# Substitutions in a minibinder against a bacterial GNAT family acetyltransferase

The target is a bacterial GNAT family acetyltransferase: MVKSQIRLRYGRGEEYERMRRGPEWSVARCTEERLRSVSVKSSQFMAEIVELDEAVVFAAAHLWAECGLTVPYNDPEADFLRALRGPSSTILGIRAEPVPGDAPSGLIGTVMVGHEGHRGWIYYLAVRPEHQGRGLGSALVRAAEEWLDERGVPKAMLMVRATNEGVQDFYRALGYETSTVTVMQRWL

The starting minibinder is: PKTNWDDYTEEEKAEARKKYKEWKESYDKLEENLDKFENKEKVLKAMEEAKPVIEFYEDLFKQE

Co-folded model of the target and the binder:
């Protein structure tokens, strides 16, 4: 019996491989175009966006707390691990490479992205406060969008508190618009 | 990086202690929970890479 699967090869072929390997996910390219980054070239190396792994779970939870993204009734470490281990979700991040002669840098930013087969969703967009204002948040959102696009998901969704006008303006500048639907919730 | 604690400004000292706390707490939690990770090899590698950072700061603080 041949176990030749119909491999579910989303974005298969040369065009898909170019998109998956394409430099448009590079924070350095996004930063250069958007910010004319005044950061040194070595910060471009330190700002590469990658999929994270379990080893940074506690660093991510700490970053999220520092950015005001955690609340007592959510478990950020569990959220991190479920998103990372899920078949239709991941966490992308920016890690700084060690600079020779300086203390090594760690996790600078994150974005959680996933889909349920219909829509993409973005959560836990965070940039370490001392690195904000450099276009890293925009680059992380664009990387999450590319992650969804490679998987055939045509729309990204997110939720912002109605009172947080600054975050709403941030996403509007990226082309997001307020939905006309109401989000309903229930604790399980 | 500065290897002489006396060369640090007070602001730099505070930042160094904050970074150390983040690295050390993360390292200790990884070690305490090692058996709960699916890819222990990656976690152990991450811990090994973090150890020089932690030791760098610990050596700095010993100068105080």
């Amino acid at each position: 019996m041949v176990k030749s699967q119909i491999r579910l090869r989303y974005g298969r072929g040369e065009e898909y491989e170019r998109m998956r390997r394409g430099p448009e996910w590079s924070v350095a390219r996004c930063t250069e175009e958007r910010l004319r980054s005044v950061s040194v070239k070595s910060s471009q190396f330190m700002a590469e966006i990658v999929e994270l792994d379990e080893a940074v779970v506690f660093a991510a939870a700490h970053l999220w707390a520092e950015c005001g993204l955690t609340v007592p009734y959510n478990d950020p470490e569990a959220d991190f691990l479920r998103a990372l281990r899920g078949p239709s979700s991941t966490i992308l991040g920016i890690r700084a490479e060690p600079v020779p002669g300086d203390a090594p840098s760690g996790l600078i930013g994150t974005v959680m992205v996933g889909h349920e087969g219909h829509r993409g969703w973005i959560y836990y967009l965070a940039v370490r406060p001392e690195h904000q204002g450099r276009g890293l948040g925009s680059a992380l959102v664009r990387a999450a969008e590319e992650w969804l696009d490679e998987r055939g998901v045509p729309k990204a969704m997110l939720m912002v508190r109605a009172t947080n006008e600054g975050v709403q303006d941030f996403y509007r500048a990226l082309g997001y618009e307020t939905s006309t639907v109401t989000v309903m919730q229930r604790w399980l | 990086p500065k290897t002489n604690w006396d060369d640090y400004t007070e602001e730099e000292k505070a930042e160094a202690r904050k970074k150390y706390k983040e690295w050390k707490e993360s390292y200790d939690k990884l070690e305490e929970n090692l058996d709960k990770f699916e890819n222990k090899e990656k976690v152990l590698k991450a811990m090994e890479e973090a150890k020089p950072v932690i030791e760098f700061y610990e050596d700095l603080f010993k100068q105080e």

All structures and binding effects here are computed, and none has been tested experimentally.

## Step 1: E22Q, S26E, K29H

On binder helix 1, Glu22 contacts target His62 and pairs with Arg128, close to the like-charged Glu66. Binder Ser26 grazes target Phe58 and Ala59, while Lys29 lies against target Phe58 and pairs with Glu77.

Note on this trio: predicted binding drops sharply. No reliable pose emerges, so the starting design remains the running best. Losing both salt bridges could be responsible, but the substitutions can't be judged separately.

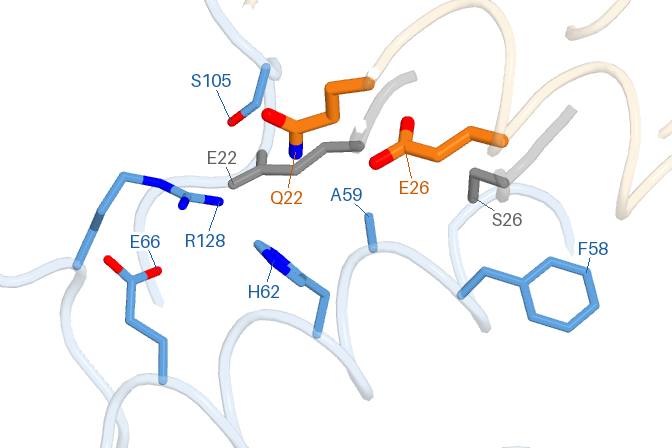
E22Q and S26E near target Phe58, His62 and Arg128, with old side chains gray, new ones orange and target residues blue. The close-ups each come from a single predicted structure, whose polar contacts are dashed; the text counts only contacts that most of the models share.

## Step 2: K18R, E38L, V53R

Binder Lys18 (helix 1) pairs with target Glu66. Glu38, in the binder's loop, pairs with target Arg85 and makes a backbone hydrogen bond to Glu54. Binder Val53 (helix 2) touches target Pro104.

The modeled interface is likely about as good as that of the running best, which stays. Both salt bridges go, and Arg18 sits near target Arg128, but Leu38 keeps the backbone bond and Arg53 still touches Pro104. Removing Glu38's repulsion with Glu54 may offset the losses.

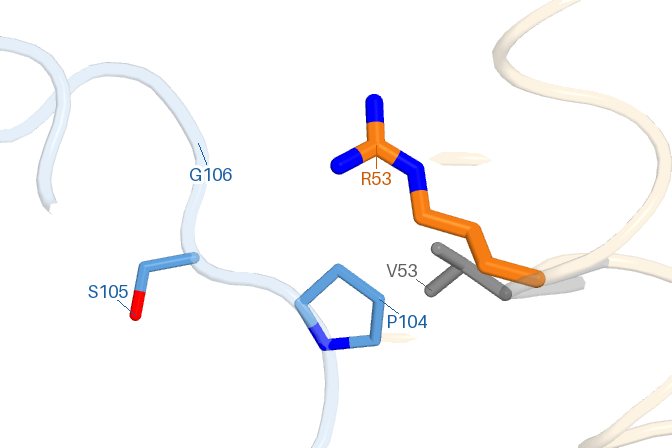
V53R beside target Pro104, Ser105 and Gly106.

## Step 3: K29I

Binder Lys29, with its contacts to target Phe58 and Glu77, now changes alone.

K29I is predicted to render the binder far less potent, and is dropped. No convincing complex forms. Lysine probably suits this spot because it offers the ring a flexible hydrocarbon stem and the acid a positive tip, which isoleucine lacks.

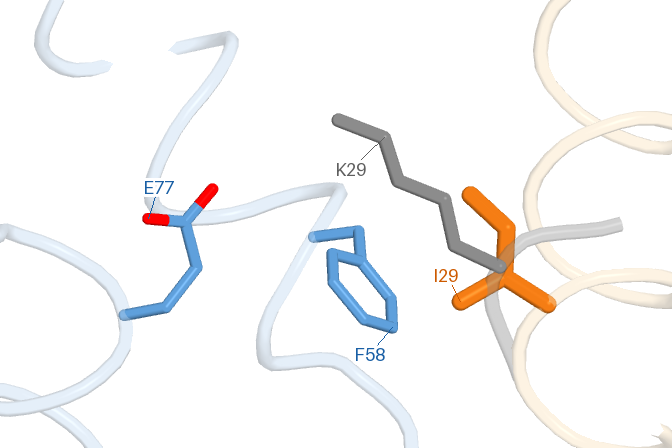
K29I beside target Phe58 and Glu77.

## Step 4: K36H, E38T, V43S

Binder Lys36 (helix 1) brushes target Arg85, and Val43 (helix 2) brushes target Glu54 and Ala55. Between them, Glu38 engages both Glu54 and Arg85.

Note on this set: expected binding falls steeply, and it is discarded. With no trustworthy pose, the cause is unclear. Step 2 tolerates losing Glu38's charge, so that alone seems insufficient.

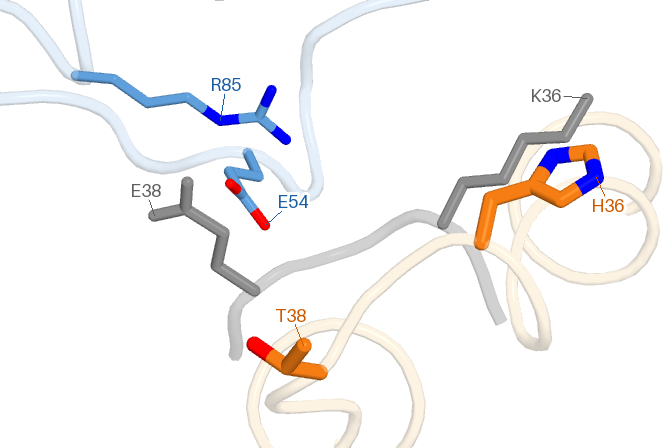
E38T and K36H near target Glu54 and Arg85, with the variant laid onto the earlier pose.

## Step 5: F37A

Phe37, in the binder's loop, nestles against target Glu54, Val57 and Phe58.

The computed interface for F37A is much worse than that of the running best, so Phe37 stays. The variant has no dependable placement, plausibly because a methyl group can't cover the largely hydrophobic patch under the ring.

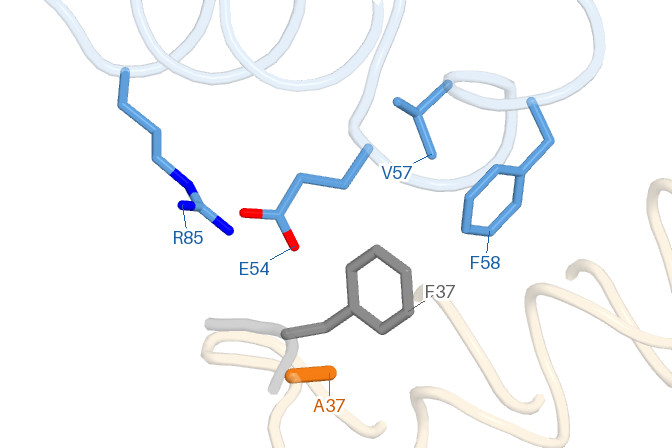
F37A laid onto the earlier pose, near target Glu54, Val57, Phe58 and Arg85.

## Step 6: P1K

The binder's N-terminal Pro1 rests on target loop residues Gly101 and Asp102.

P1K is predicted to leave the binder about equally potent, and isn't kept. Lys1 retains only the Asp102 contact, suggesting that the proline ring contributes little.

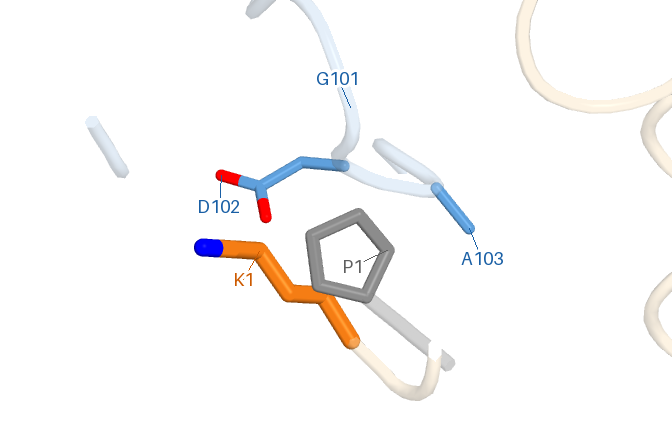
P1K beside target Gly101, Asp102 and Ala103.

## Step 7: V53I

Val53, on binder helix 2, leans on Pro104 in that same target loop.

Note on V53I: predicted binding goes up, making this the running best. Ile53 contacts target Pro98 instead, and binder Phe56 gains contact with target Gly101. The extra carbon probably improves the fit against this proline-rich stretch.

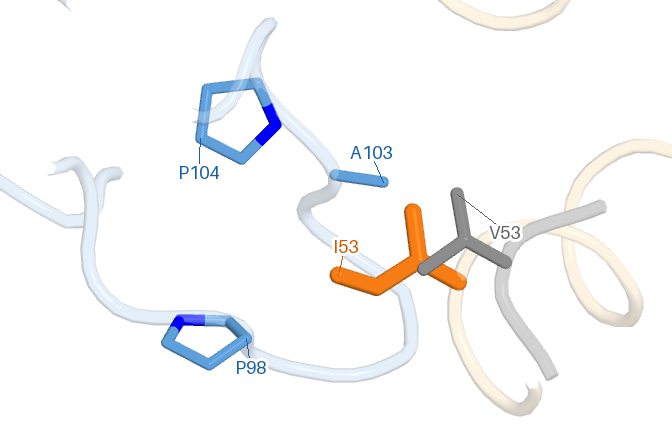
V53I among target Pro98, Ala103 and Pro104.

## Step 8: L30G, K42L, Y57F

Binder Leu30 (helix 1) sits against target Ala55 and Phe58. On binder helix 2, Lys42 touches target Asp53, while Tyr57 has no consistent partner.

The modeled interface is far poorer than that of the running best, and all three are dropped. There is no credible pose. L30G is a reasonable suspect, since glycine removes packing and destabilizes helices, but it isn't tested alone.

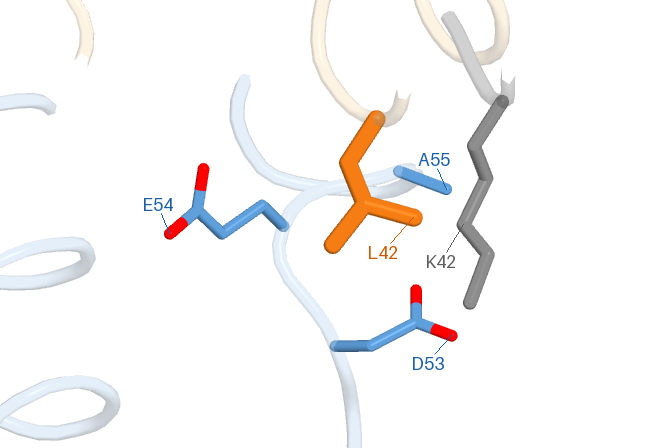
K42L beside target Asp53, Glu54 and Ala55.

## Step 9: K19R

Lys19, on binder helix 1, lies against target Pro104.

K19R is expected to make the binder more potent, and joins V53I in the running best. Arg19 forms a salt bridge with target Glu130, which may outweigh repulsion from nearby Arg128. Packing along the target loop also rearranges and could contribute: binder Trp23, for example, gains Pro98 and loses Gly106.

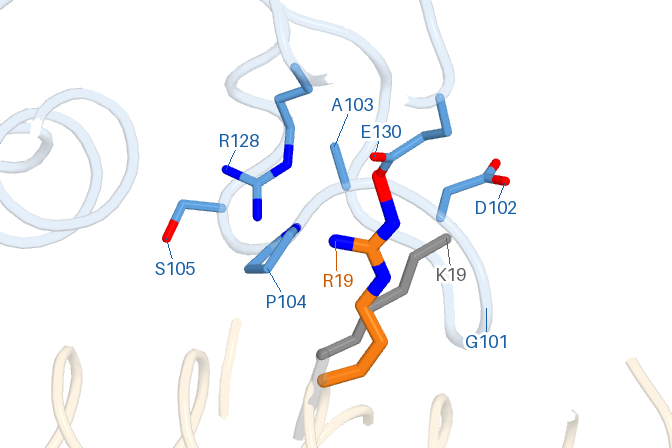
K19R with target Pro104, Arg128 and Glu130.

## Step 10: E22Y

Binder Glu22 now hydrogen-bonds to target His62, touches Pro104 and pairs with Arg128, still near Glu66.

Note on E22Y: computed binding goes far down, so Glu22 stays. No well-defined pose results. The lost salt bridge or the ring's bulk could be to blame.

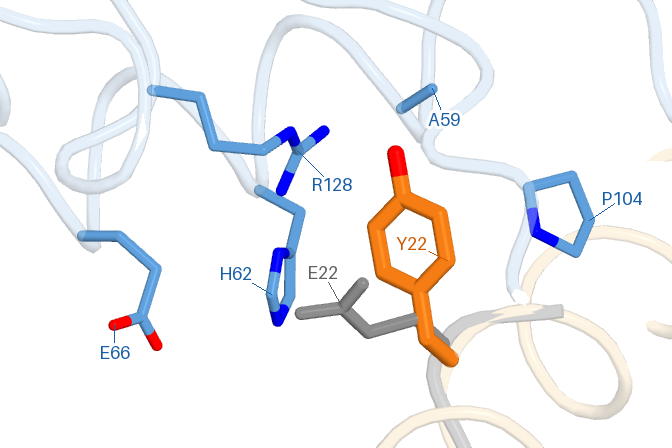
E22Y among target His62, Glu66, Pro104 and Arg128.

## Step 11: E22R

This reverses the charge of the same binder glutamate, between target Glu66 and Arg128.

The predicted interface for E22R is worse than that of the running best, which stands. Arg22 pairs with target Glu66 and Glu130 but lies against the positive Arg128. The pose shifts and binder Lys18 loses its bridge to Glu66, so the new pairs seem to come at the expense of existing ones.

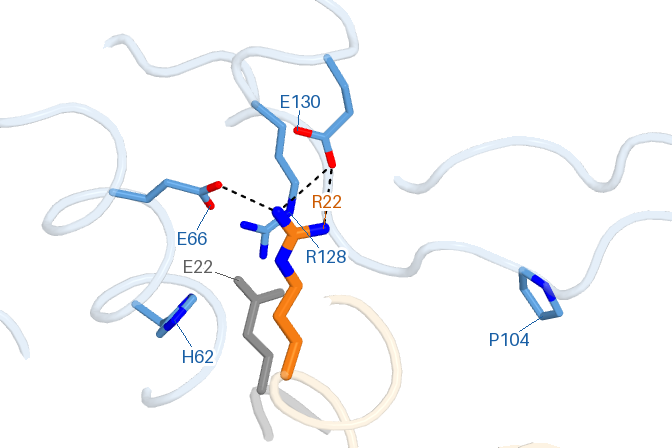
E22R among target Glu66, Arg128 and Glu130.

## Step 12: L30Y

Binder Leu30 makes nonpolar contact with Ala55 and Phe58 on a target helix.

L30Y is predicted to render the binder much less potent, and is set aside. Tyr30 keeps Phe58 and hydrogen-bonds to target Glu77, but loses Ala55, and the binder docks differently. The ring likely doesn't fit where leucine does.

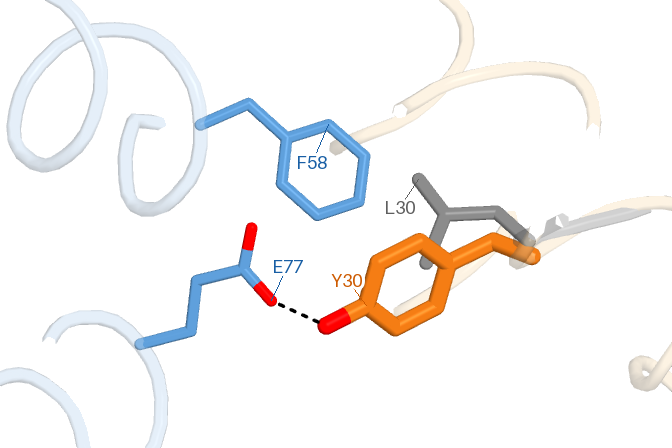
L30Y near target Phe58 and Glu77, with the old binder laid onto the new pose.

## Step 13: R19K, S26Y, N39S

On binder helix 1, Arg19 pairs with target Glu130, and Ser26 only skims target Phe58 and Ala59. Binder loop residue Asn39 makes a backbone hydrogen bond to target Glu54.

Note on this combination: predicted binding rises sharply. It becomes the running best, retaining V53I and undoing K19R. Tyr26 hydrogen-bonds to the backbone of target Ala55 and contacts Ala59, Pro104 and Ser105. Lys19 touches target Gly101, Ser39 keeps the backbone bond, and binder Asn33 reaches target Phe58. Tyr26 spanning the target's helix and loop is an appealing explanation, though no variant isolates it.

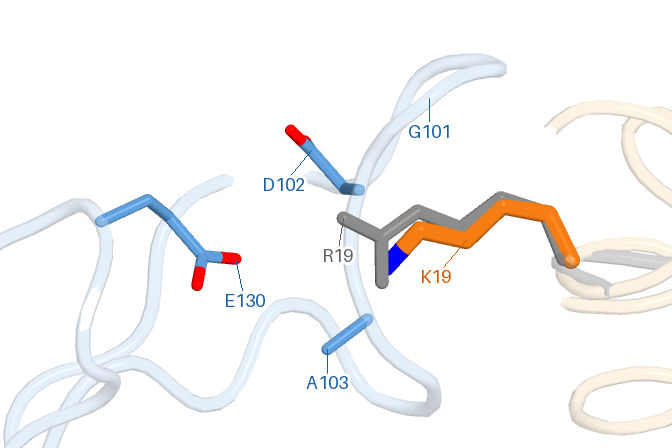
R19K near target Gly101 and Glu130, with the old binder laid onto the new pose.

## Step 14: I53W

In the running best, binder Ile53 rests against target Val99 and Pro100.

The modeled interface for I53W is far worse, so isoleucine stays. Trp53 contacts target Gly101 instead, and the pose shifts, taking binder Pro1 off Pro100. The rigid indole is probably too broad here.

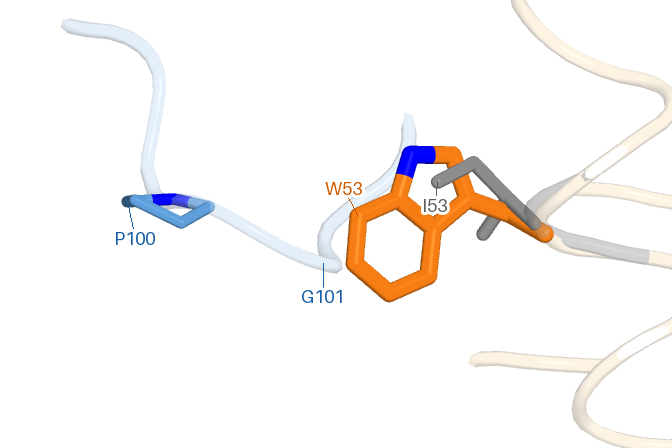
I53W near target Pro100 and Gly101, with the old binder laid onto the new pose.

## Step 15: E22Y

The substitution recurs in a new setting, where binder Glu22 touches target Pro104 and sits near Glu66 without pairing with Arg128.

E22Y is again expected to make the binder far less potent, and is rejected. Tyr22 hardly reaches target Ala59, Gly106 and Leu107, the pose moves, and binder Trp23 loses target Pro98. With no salt bridge to lose this time, poor steric fit better explains both tyrosine results.

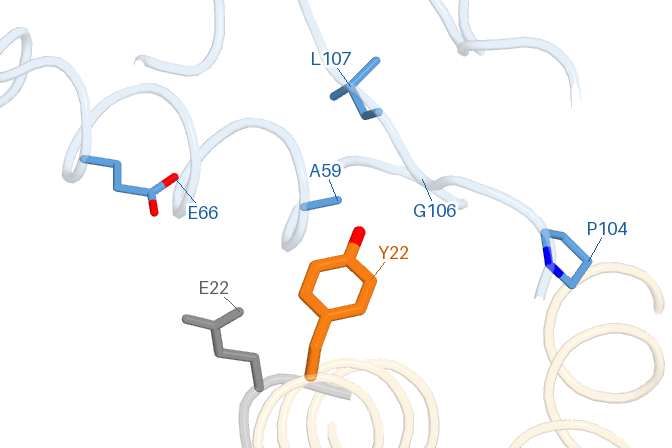
E22Y near target Ala59, Pro104, Gly106 and Leu107.

## Step 16: W23L, E38K, K42A

Trp23, on binder helix 1, lies against target Pro98, Ala103 and Pro104 and hydrogen-bonds to the Asp102 backbone. Binder Glu38 pairs with target Arg85, and Lys42 touches target Asp53.

Note on these three: computed binding falls a long way, and none is kept. No reliable pose is found. Lost tryptophan contacts and a positive charge beside Arg85 might both contribute.

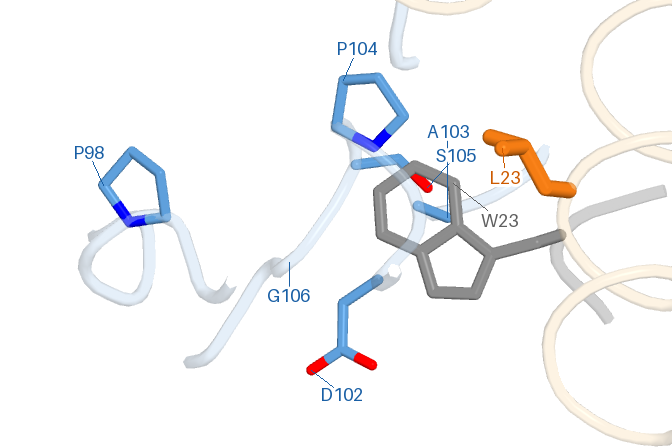
W23L among target Pro98, Asp102, Ala103 and Pro104.

## Step 17: W23T

Binder Trp23, set against that same target loop, now changes alone.

The predicted interface for W23T is much worse than that of the running best, which is retained. Thr23 keeps only target Ala103, the pose shifts, and binder Lys19 and Glu22 lose their loop contacts. This suggests that the indole helps seat its neighbors too.

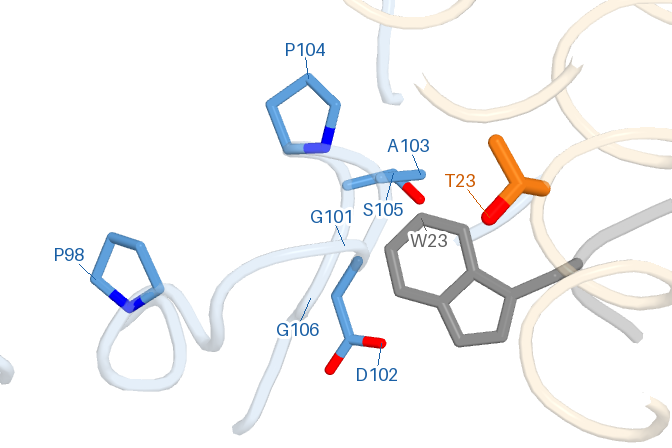
W23T beside target Pro98, Asp102, Ala103 and Pro104.

## What this target wants

The best design overall comes from step 13. It carries S26Y, N39S and V53I, and is predicted to bind far better than the start, with a confidently modeled interface.

Its sequence is: PKTNWDDYTEEEKAEARKKYKEWKEYYDKLEENLDKFESKEKVLKAMEEAKPIIEFYEDLFKQE

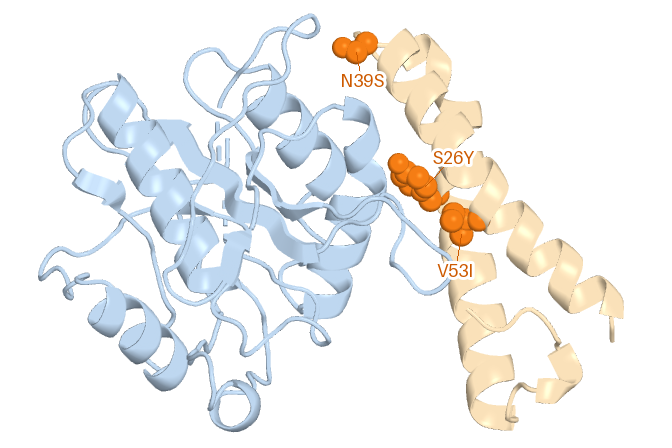
The final complex, with the target pale blue, the binder pale orange and side chains that differ from the start as orange spheres.

Against the target helix around Ala55 and Phe58, the predictions favor an aromatic ring at binder position 37, an aliphatic leucine at 30, and a lysine at 29 that also reaches target Glu77. Against the target loop from Pro98 to Ser105, they favor tryptophan at binder position 23 and a medium-sized hydrophobic residue, isoleucine, at 53. Binder Tyr26 links the two patches, although its support comes from a combined change.

Binder position 1 looks tolerant, as perhaps do 18 and 38, and both lysine and arginine at 19 appear in improved designs. Position 22 does best as glutamate among the residues tried. The predictions argue against shrinking Trp23 or Phe37, replacing Lys29 with a purely hydrophobic side chain, or putting large rings at 22, 30 or 53. New salt bridges or hydrogen bonds need not help when they displace the binder from its existing contacts.